Side-chain swaps in a minibinder against a DUF1273 family protein

The surface covered by the binder was largely helical, with exposed alanines among leucine, glutamine and acidic side chains, and was bordered by loops and a short stretch of strand. It belonged to a DUF1273 family protein from Streptomycetaceae, of which the sequence used may be a single domain. All structures and effects described here are predictions from a structural model and have not been verified by experiment.

Target sequence: MTTLAVTGHMDLTDESVPLVREALRSLLAGYSEDLIGVSCIAAGSDSIFAEEVTAAGGRLVVVVPSQDYRARKVKPEHAAVFDHLVETAVEVFTLPHETAGRSAYEAANAELLQRADRLVAVWDGLPPSGKGGGTADTVQDARAAGVPVDVVWPDGAARRG

Starting binder, 73 residues: QREREREEERRREEIERLAEEALEKLEGARSWEEAEEVAKEYSGEIYIKFMITAPILYIRFMRLLRKLERKFQ

Here is the predicted structure of the unmutated complex.
């Protein structure tokens, strides 16, 4: 049984999506049917990872950062994907924060990392923005806590910015 | 505002000290029963204080707890 957590950029260009999906599919092919994927299922990297985990026959665990997350932070264009992945998950763990914010995102990242054997980071390699709770911050936390990190950034991947 | 920032810093430092203490006790556990007793001792702090305020130490604590469960069970 291997548990992989994901972190990664939400703002992938349209051209990056199939590249990231294929890279994740190739990465996940190295794991057995006993794969568990842990994701917050934000738009972009988190959701692509979740979809590829389930397509590979793995089990999905969803971490929701706050009580109001679905209502306040899930945009209409992401709602159907979010709801489907929640229904697909074998566990949905909602953190006790009433509202989303830096504290909630940092706690969600800690929950992902404490569950994980490894972190999969869909990450352009650039340093943290200073806001906290982002992809670079999660990678930094993983490394500080001794969680191995696999960086996924296929050639041609880019962020909208 | 400055006084609130100093109070928050003191609270953070206290929570970090407690998390370090918890991690040290867990590192010394010689059986699953001992590890569970440490987890019980800090159960009021782990998910409210450690996860929110000392996330790195929270991660280390929980990962060690899982490792010890696999080792001793």
């Amino acid at each position: 049984m291997t548990t992989l957590a994901v972190t990664g950029h939400m703002d992938l260009t349209d051209e990056s999506v199939p590249l990231v999906r294929e890279a994740l599919r190739s990465l996940l092919a190295g794991y057995s049917e006993d794969l568990i994927g842990v994701s917050c299922i934000a738009a972009g990297s988190d959701s692509i990872f979740a979809e590829e985990v389930t397509a590979a026959g793995g089990r999905l665990v969803v971490v929701v950062p706050s009580q109001d997350y679905r209502a306040r932070k899930v945009k209409p264009e992401h709602a159907a994907v979010f709801d489907h992945l929640v229904e697909t998950a074998v566990e949905v763990f909602t953190l006790p924060h009433e509202t989303a914010g830096r504290s909630a995102y940092e706690a969600a990242n800690a929950e992902l990392l404490q569950r994980a054997d490894r972190l999969v980071a869909v990450w352009d390699g650039l340093p943290p923005s200073g806001k906290g709770g982002g992809t670079a911050d999660t990678v930094q936390d993983a490394r500080a806590a001794g969680v191995p990190v696999d960086v996924v950034w296929p050639d041609g991947a880019a962020r909208r910015g | 505002q400055r006084e609130r920032e100093r109070e928050e810093e003191r609270r953070r430092e206290e929570i970090e000290r407690l998390a370090e203490e918890a991690l040290e006790k867990l590192e010394g556990a010689r059986s699953w029963e001992e590890a569970e007793e440490v987890a019980k001792e800090y159960s009021g702090e782990i998910y409210i204080k450690f996860m929110i305020t000392a996330p790195i130490l929270y991660i280390r604590f929980m990962r060690l707890l899982r490792k010890l469960e696999r080792k001793f069970q």

The binder met this surface mainly through its third and fourth helices. Each trial was made on the best design so far and compared with it.

Trial 1 combined I52V, R60K and R63E. Ile52 had rested against the target's His97 and Arg60 against its Ala145, while Arg63 lay across target Gln114 and Val147 and hydrogen-bonded to the Ala116 backbone. Together the swaps tended to worsen predicted binding greatly, and the model could not place the binder reliably. Glutamate cannot donate arginine's hydrogen bond and might be repelled by the target's Asp117, but no single swap could be blamed.

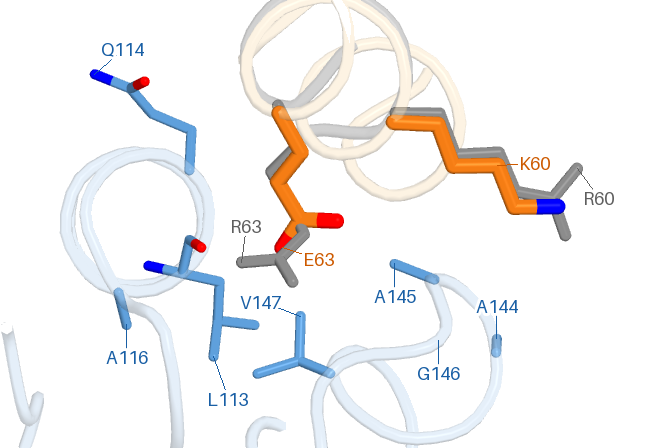
R63E and R60K laid onto the earlier pose near target Gln114, Ala116, Ala145 and Val147, with old side chains gray, new ones orange and target residues blue. In every panel, a dashed line is a polar contact in that particular model; a bond that most other predictions lack is treated as absent in the text.

Trial 2 made I48Y at a loop residue that had no lasting contact with the target. With this swap, the binder was predicted to bind far better, and it became the best design so far. Tyr48 lay against the target's Pro96 and His97 and hydrogen-bonded to the latter, while binder Ile56 gained contact with target Ala145. The longer aromatic side chain probably bridged a gap that isoleucine could not.

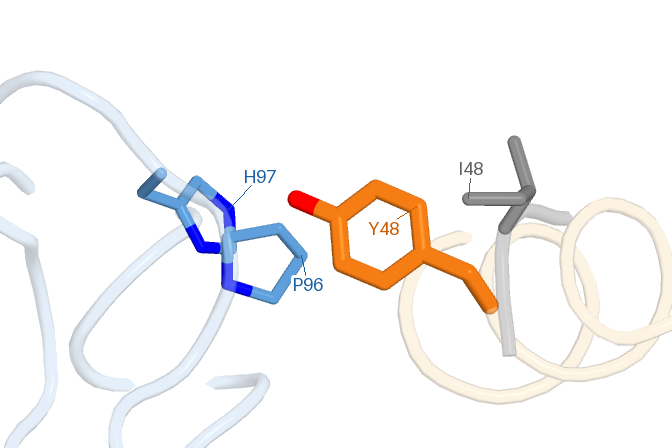
I48Y beside target Pro96 and His97.

Trial 3 made F50L in the third helix, where Phe50 did not steadily touch the target. The prediction in short was worse binding, and the swap was dropped. Leucine made no contact either, so the interface offered no explanation; the ring may have supported the binder's own fold.

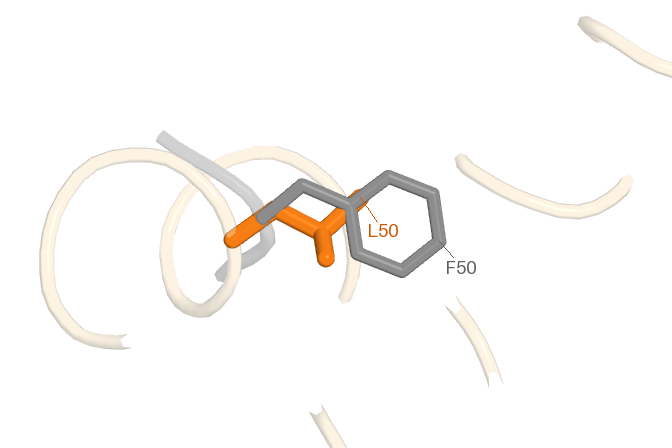
F50L, with no target residue close enough to draw.

Trial 4 combined Y48T, Y58H and R66K. Tyr48 had engaged the target's Pro96 and His97, Tyr58 had covered its Ala110 and Gln114, and Arg66 by then hydrogen-bonded to that glutamine's backbone. This set tended to weaken modelled binding severely, leaving the binder's position uncertain. All three replacements were smaller and perhaps fell short of their partners, although their effects could not be separated.

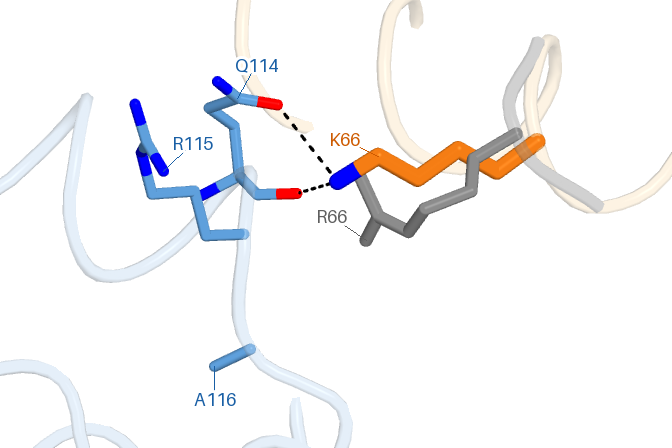
R66K near target Gln114, Arg115 and Ala116.

Trial 5 made L18E in the first helix, at a residue with no regular target contact. Once it was made, the binder was expected to bind worse, and it was not kept. Glu18 also stayed clear of the target. Placing a charge where leucine had been may have disturbed packing between the binder's helices.

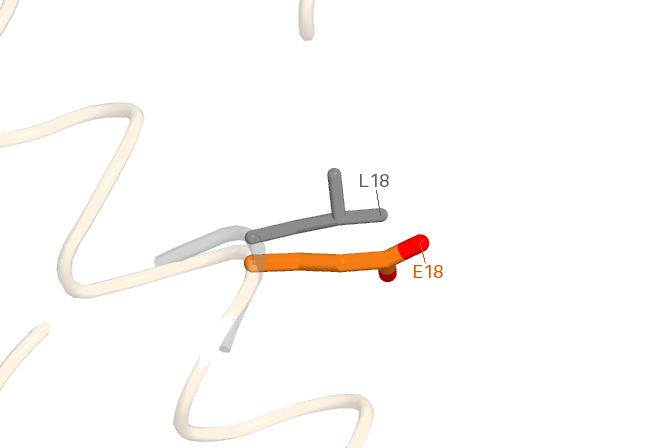
L18E, with no target residue within drawing range.

Trial 6 made P55V in the fourth helix, where Pro55 had only grazed the target's Ala110. The likely result was far worse binding, and no dependable pose emerged. So light a contact hardly explained the loss. Proline may have set the local backbone shape, or branched valine may have crowded a close approach.

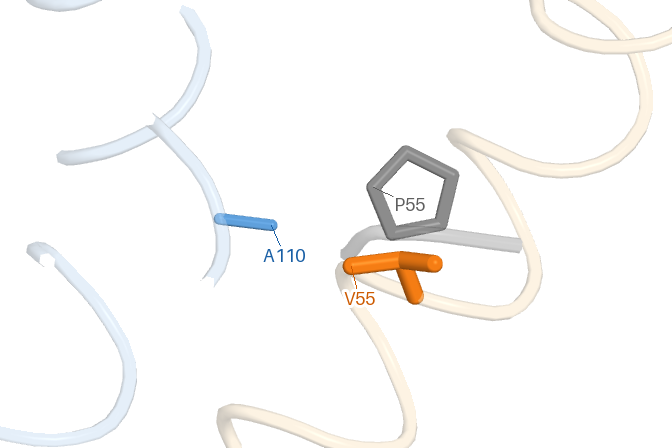
P55V next to target Ala110.

Trial 7 made R63I, removing the arginine that touched target Gln114 and Val147 and bonded to the Ala116 backbone. The swap tended to worsen computed binding and was discarded. Ile63 retained only Gln114, and a new contact between binder Ile52 and target Ser103 did not compensate. The position appeared to need both length and a hydrogen-bond donor.

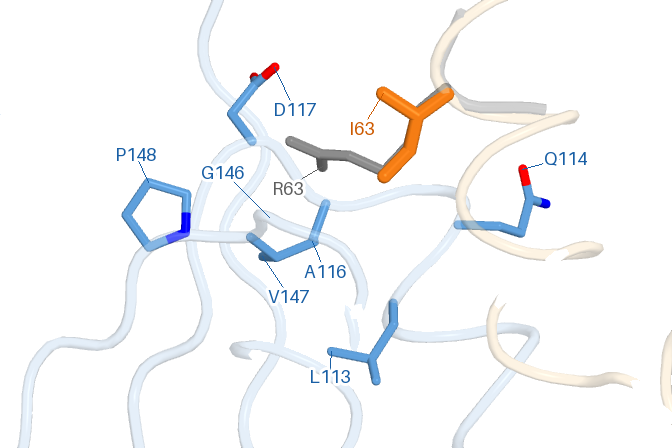
R63I among target Gln114, Ala116, Asp117 and Val147.

Trial 8 made Y48F, taking the hydroxyl from the ring that sat on the target's Pro96 and His97. With phenylalanine there, the binder was predicted to bind worse, so tyrosine stayed. The ring kept both packing partners but lost the hydrogen bond to His97, suggesting that the hydroxyl contributed to tyrosine's advantage.

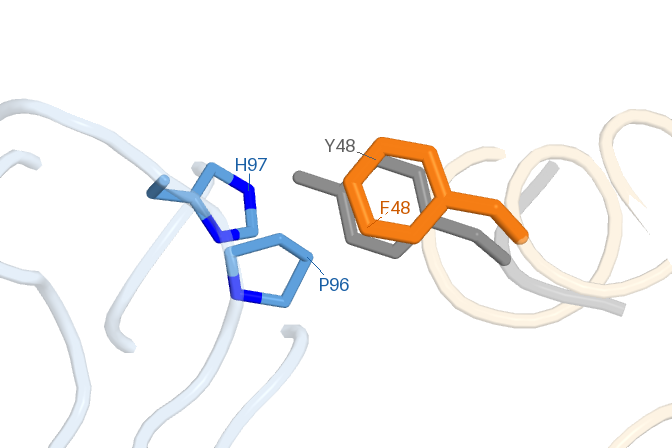
Y48F beside target Pro96 and His97.

Trial 9 made I59V, shortening a side chain that nestled among target Ala110, Leu113 and Ala145. The forecast was much worse binding, and the swap was set aside. Val59 kept all those neighbours and added Gln114, so the contacts alone did not account for the drop. With one carbon fewer, valine may have filled this hydrophobic site less snugly.

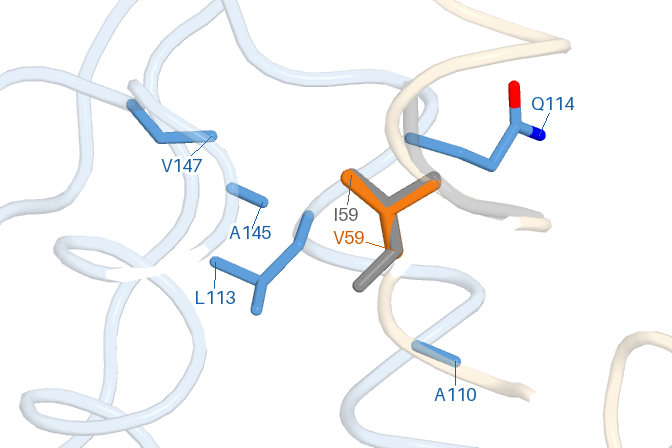
I59V among target Ala110, Leu113, Gln114 and Ala145.

Trial 10 made R66Y at the arginine bonded to the backbone of target Gln114. This change tended to reduce predicted binding sharply, and the binder no longer docked convincingly. A rigid ring probably could not reach the backbone as a flexible arginine did.

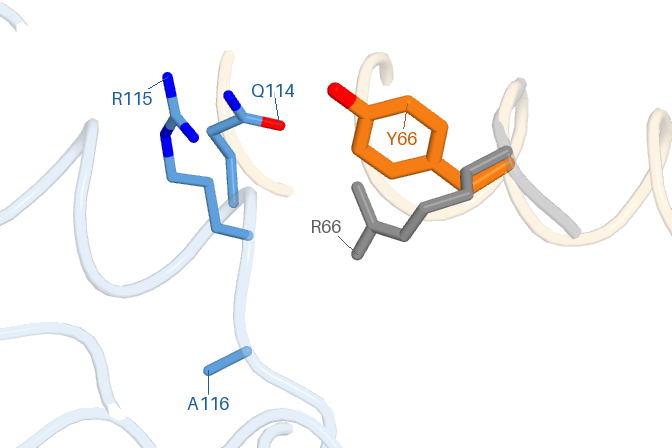
R66Y laid onto the earlier pose near target Gln114, Arg115 and Ala116.

Trial 11 made M51L, where Met51 had spanned the target's Leu95 and Ala107. With leucine in place, the binder was expected to bind less well, and methionine was retained. Leu51 touched only Ala107. Its forked end may have fitted poorly here, with nothing gained elsewhere to offset the lost contact.

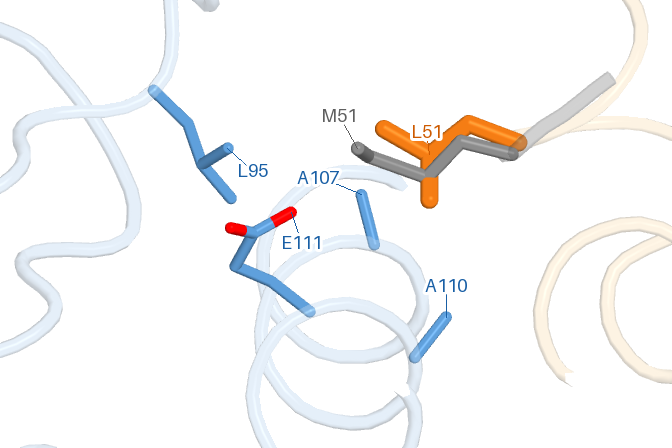
M51L near target Leu95, Ala107, Ala110 and Glu111.

Trial 12 made I59Q at the isoleucine seated on target Ala110, Leu113 and Ala145. The prediction was far worse binding, with no trustworthy placement of the binder. Burying an amide among nonpolar groups was probably costly. Taken with the valine result, this suggested that the site demanded both hydrophobicity and adequate size.

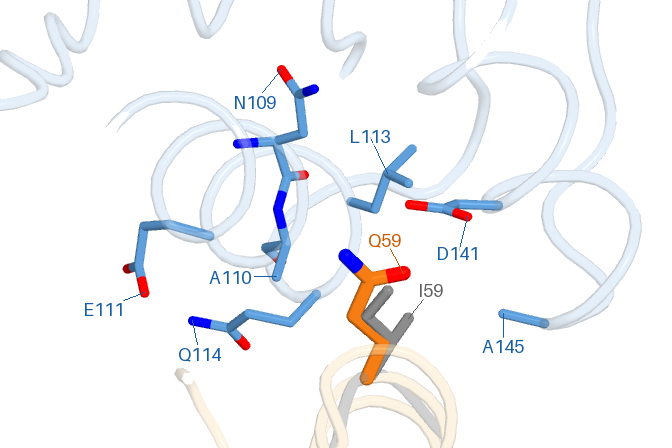
I59Q laid onto the earlier pose among target Ala110, Leu113, Gln114 and Ala145.

Trial 13 made Y58F. Tyr58 lay on the target's Ala110 and Gln114, and no longer formed its original hydrogen bond to target Glu111. The swap tended to improve modelled binding and was carried forward. Phe58 preserved the packing, and binder Tyr47 now hydrogen-bonded to Glu111. Removing an idle hydroxyl may have opened the way for a better-placed one.

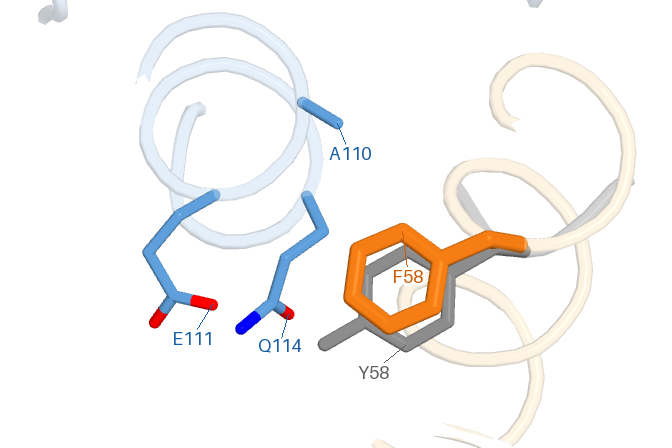
Y58F beside target Ala110, Glu111 and Gln114.

Trial 14 made R60Q, where Arg60 had leaned on the target's Ala145. After the swap, the binder was predicted to bind about equally well, and the best design so far stood. Gln60 made the same contact, implying that the positive charge mattered little against an alanine.

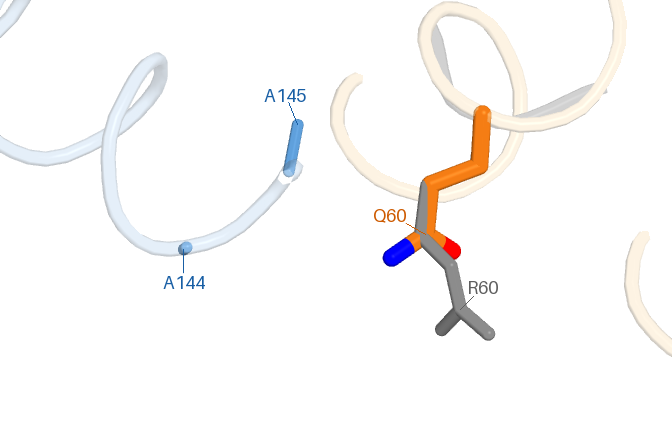
R60Q near target Ala144 and Ala145.

Trial 15 combined I56V, R60Q and M62F. Ile56 had touched target Asp141, Ala144 and Ala145, Arg60 had touched Ala145, and Met62 had touched Gln114. The likely result was little change in binding, and the set was not adopted. Each replacement kept its partners, and binder Tyr48 also reached target Phe93 and Leu95. These positions seemed tolerant, though opposing effects could have cancelled.

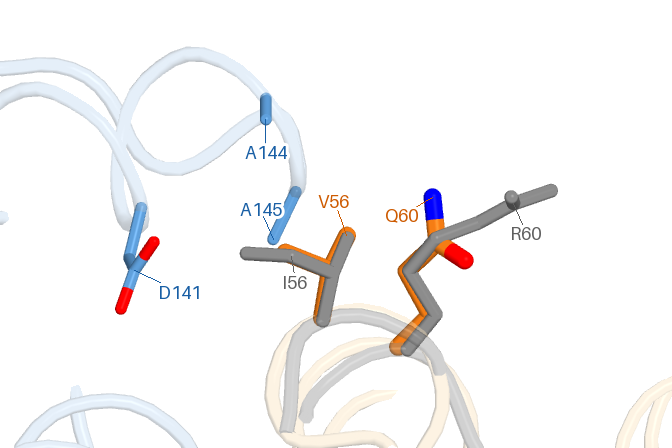
I56V and R60Q near target Asp141, Ala144 and Ala145.

Trial 16 combined M51I, I56V and R60Q. Met51 by then contacted target Leu95, Ala107 and Glu111, while Ile56 lay on Asp141, Ala144 and Ala145, and Arg60 on Ala145. The combination tended to improve predicted binding and became the best design so far. Val56 and Gln60 kept those contacts. Ile51, like the earlier leucine, touched only Ala107, but this time binder Tyr47 gained target Leu95 and binder Ile52 regained His97. Isoleucine's shape may have let its neighbours settle closer, although M51I was never tried alone and could not be given the credit.

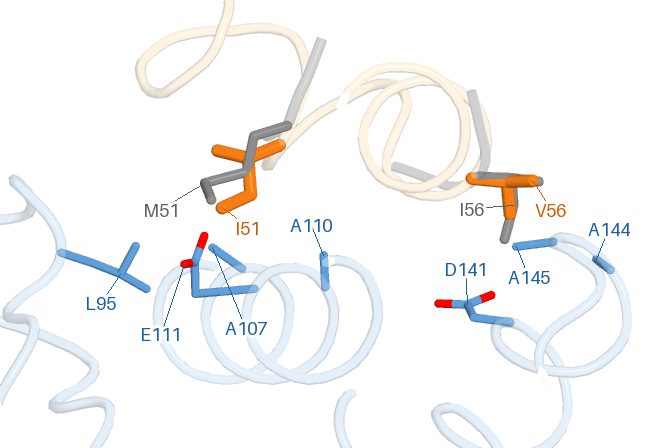
M51I and I56V near target Leu95, Ala107, Glu111, Asp141, Ala144 and Ala145.

Trial 17 made Y47R. This loop tyrosine had packed against the target's Phe93, Leu95, Pro96 and Glu111, and hydrogen-bonded to the last. With arginine there, the binder was expected to bind far worse, and the swap was rejected. Arg47 formed a salt bridge with Glu111, but the packing vanished, as did binder Ile52's contact with target His97. An exposed ion pair evidently could not replace a ring covering a hydrophobic patch.

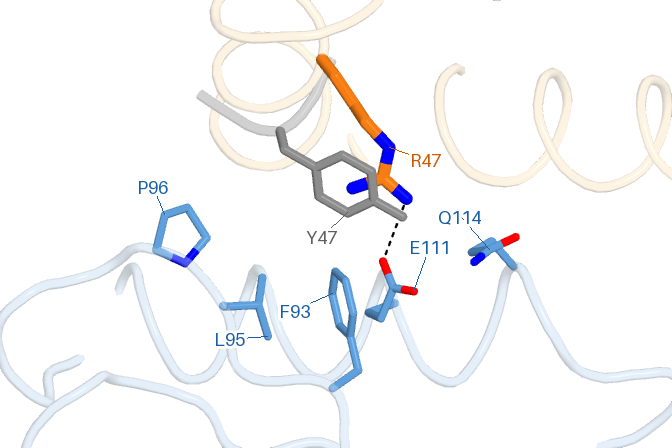
Y47R near target Phe93, Leu95, Pro96 and Glu111.

Trial 18 made Q1G at the binder's amino terminus, which had no sustained contact with the target. The prediction amounted to no real change, and glutamine stayed. Glycine made no contact either, as might be expected of a free chain end.

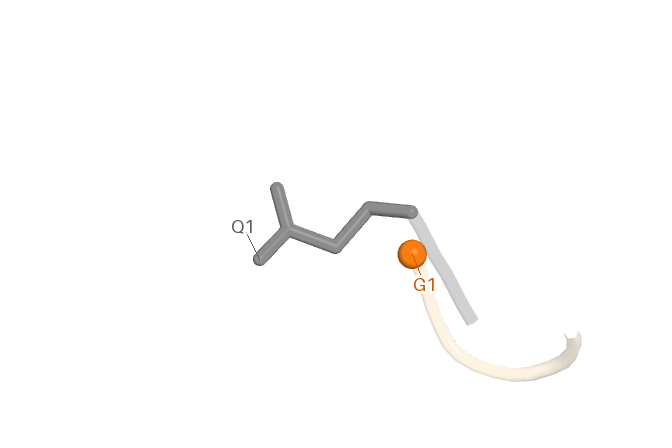
Q1G, with no target residue near enough to show.

Trial 19 made E3R in the first helix, where Glu3 lay off the interface. The swap tended to leave computed binding alone and was not retained. Arg3 likewise did not engage the target, which probably explained why reversing the charge mattered so little.

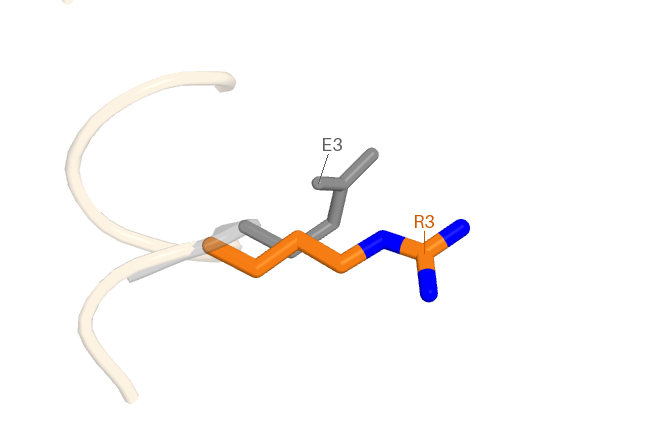
E3R, with no target residue close enough to appear.

The best design overall came from trial 16 and carried I48Y, M51I, I56V, Y58F and R60Q. It was predicted to bind far better than the start, with a confidently modelled interface.

Final binder: QREREREEERRREEIERLAEEALEKLEGARSWEEAEEVAKEYSGEIYYKFIITAPVLFIQFMRLLRKLERKFQ

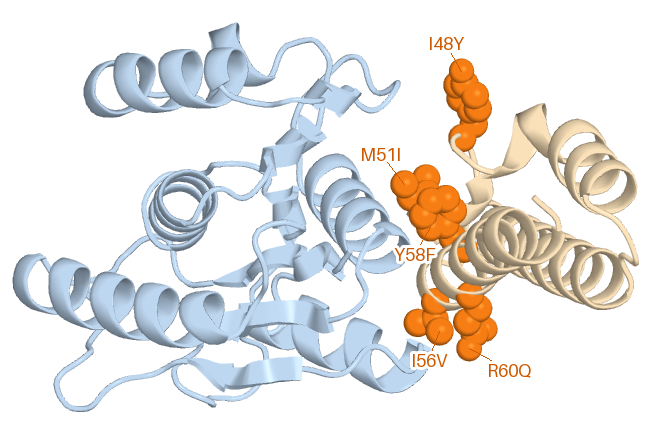
The whole final complex, with the target pale blue, the binder pale orange and side chains that differ from the start as orange spheres.

The predictions favored a hydrophobic centre on the target's helices, with binder Ile59 on Ala110, Leu113 and Ala145, Phe58 on Ala110 and Gln114, and proline kept at position 55. On one flank they favored tyrosine at binder position 47, covering target Phe93, Leu95 and Pro96 and bonding to Glu111, and at position 48, although the final model showed only its packing on Pro96. On the other flank they favored long hydrogen-bond donors, with binder Arg63 reaching the target's Ala116 backbone and Arg66 its Gln114, despite the like charge of target Arg115 nearby. Binder Ile51 suited target Ala107 in combination with Val56 and Gln60, while positions 56, 60 and 62 appeared to allow some variation. The changes to avoid, by these predictions, were a smaller or polar residue at 59, valine at 55, leucine at 51, arginine at 47, phenylalanine at 48, isoleucine at 63 and tyrosine at 66, along with L18E and F50L, which lay outside the interface but may have weakened the fold behind it.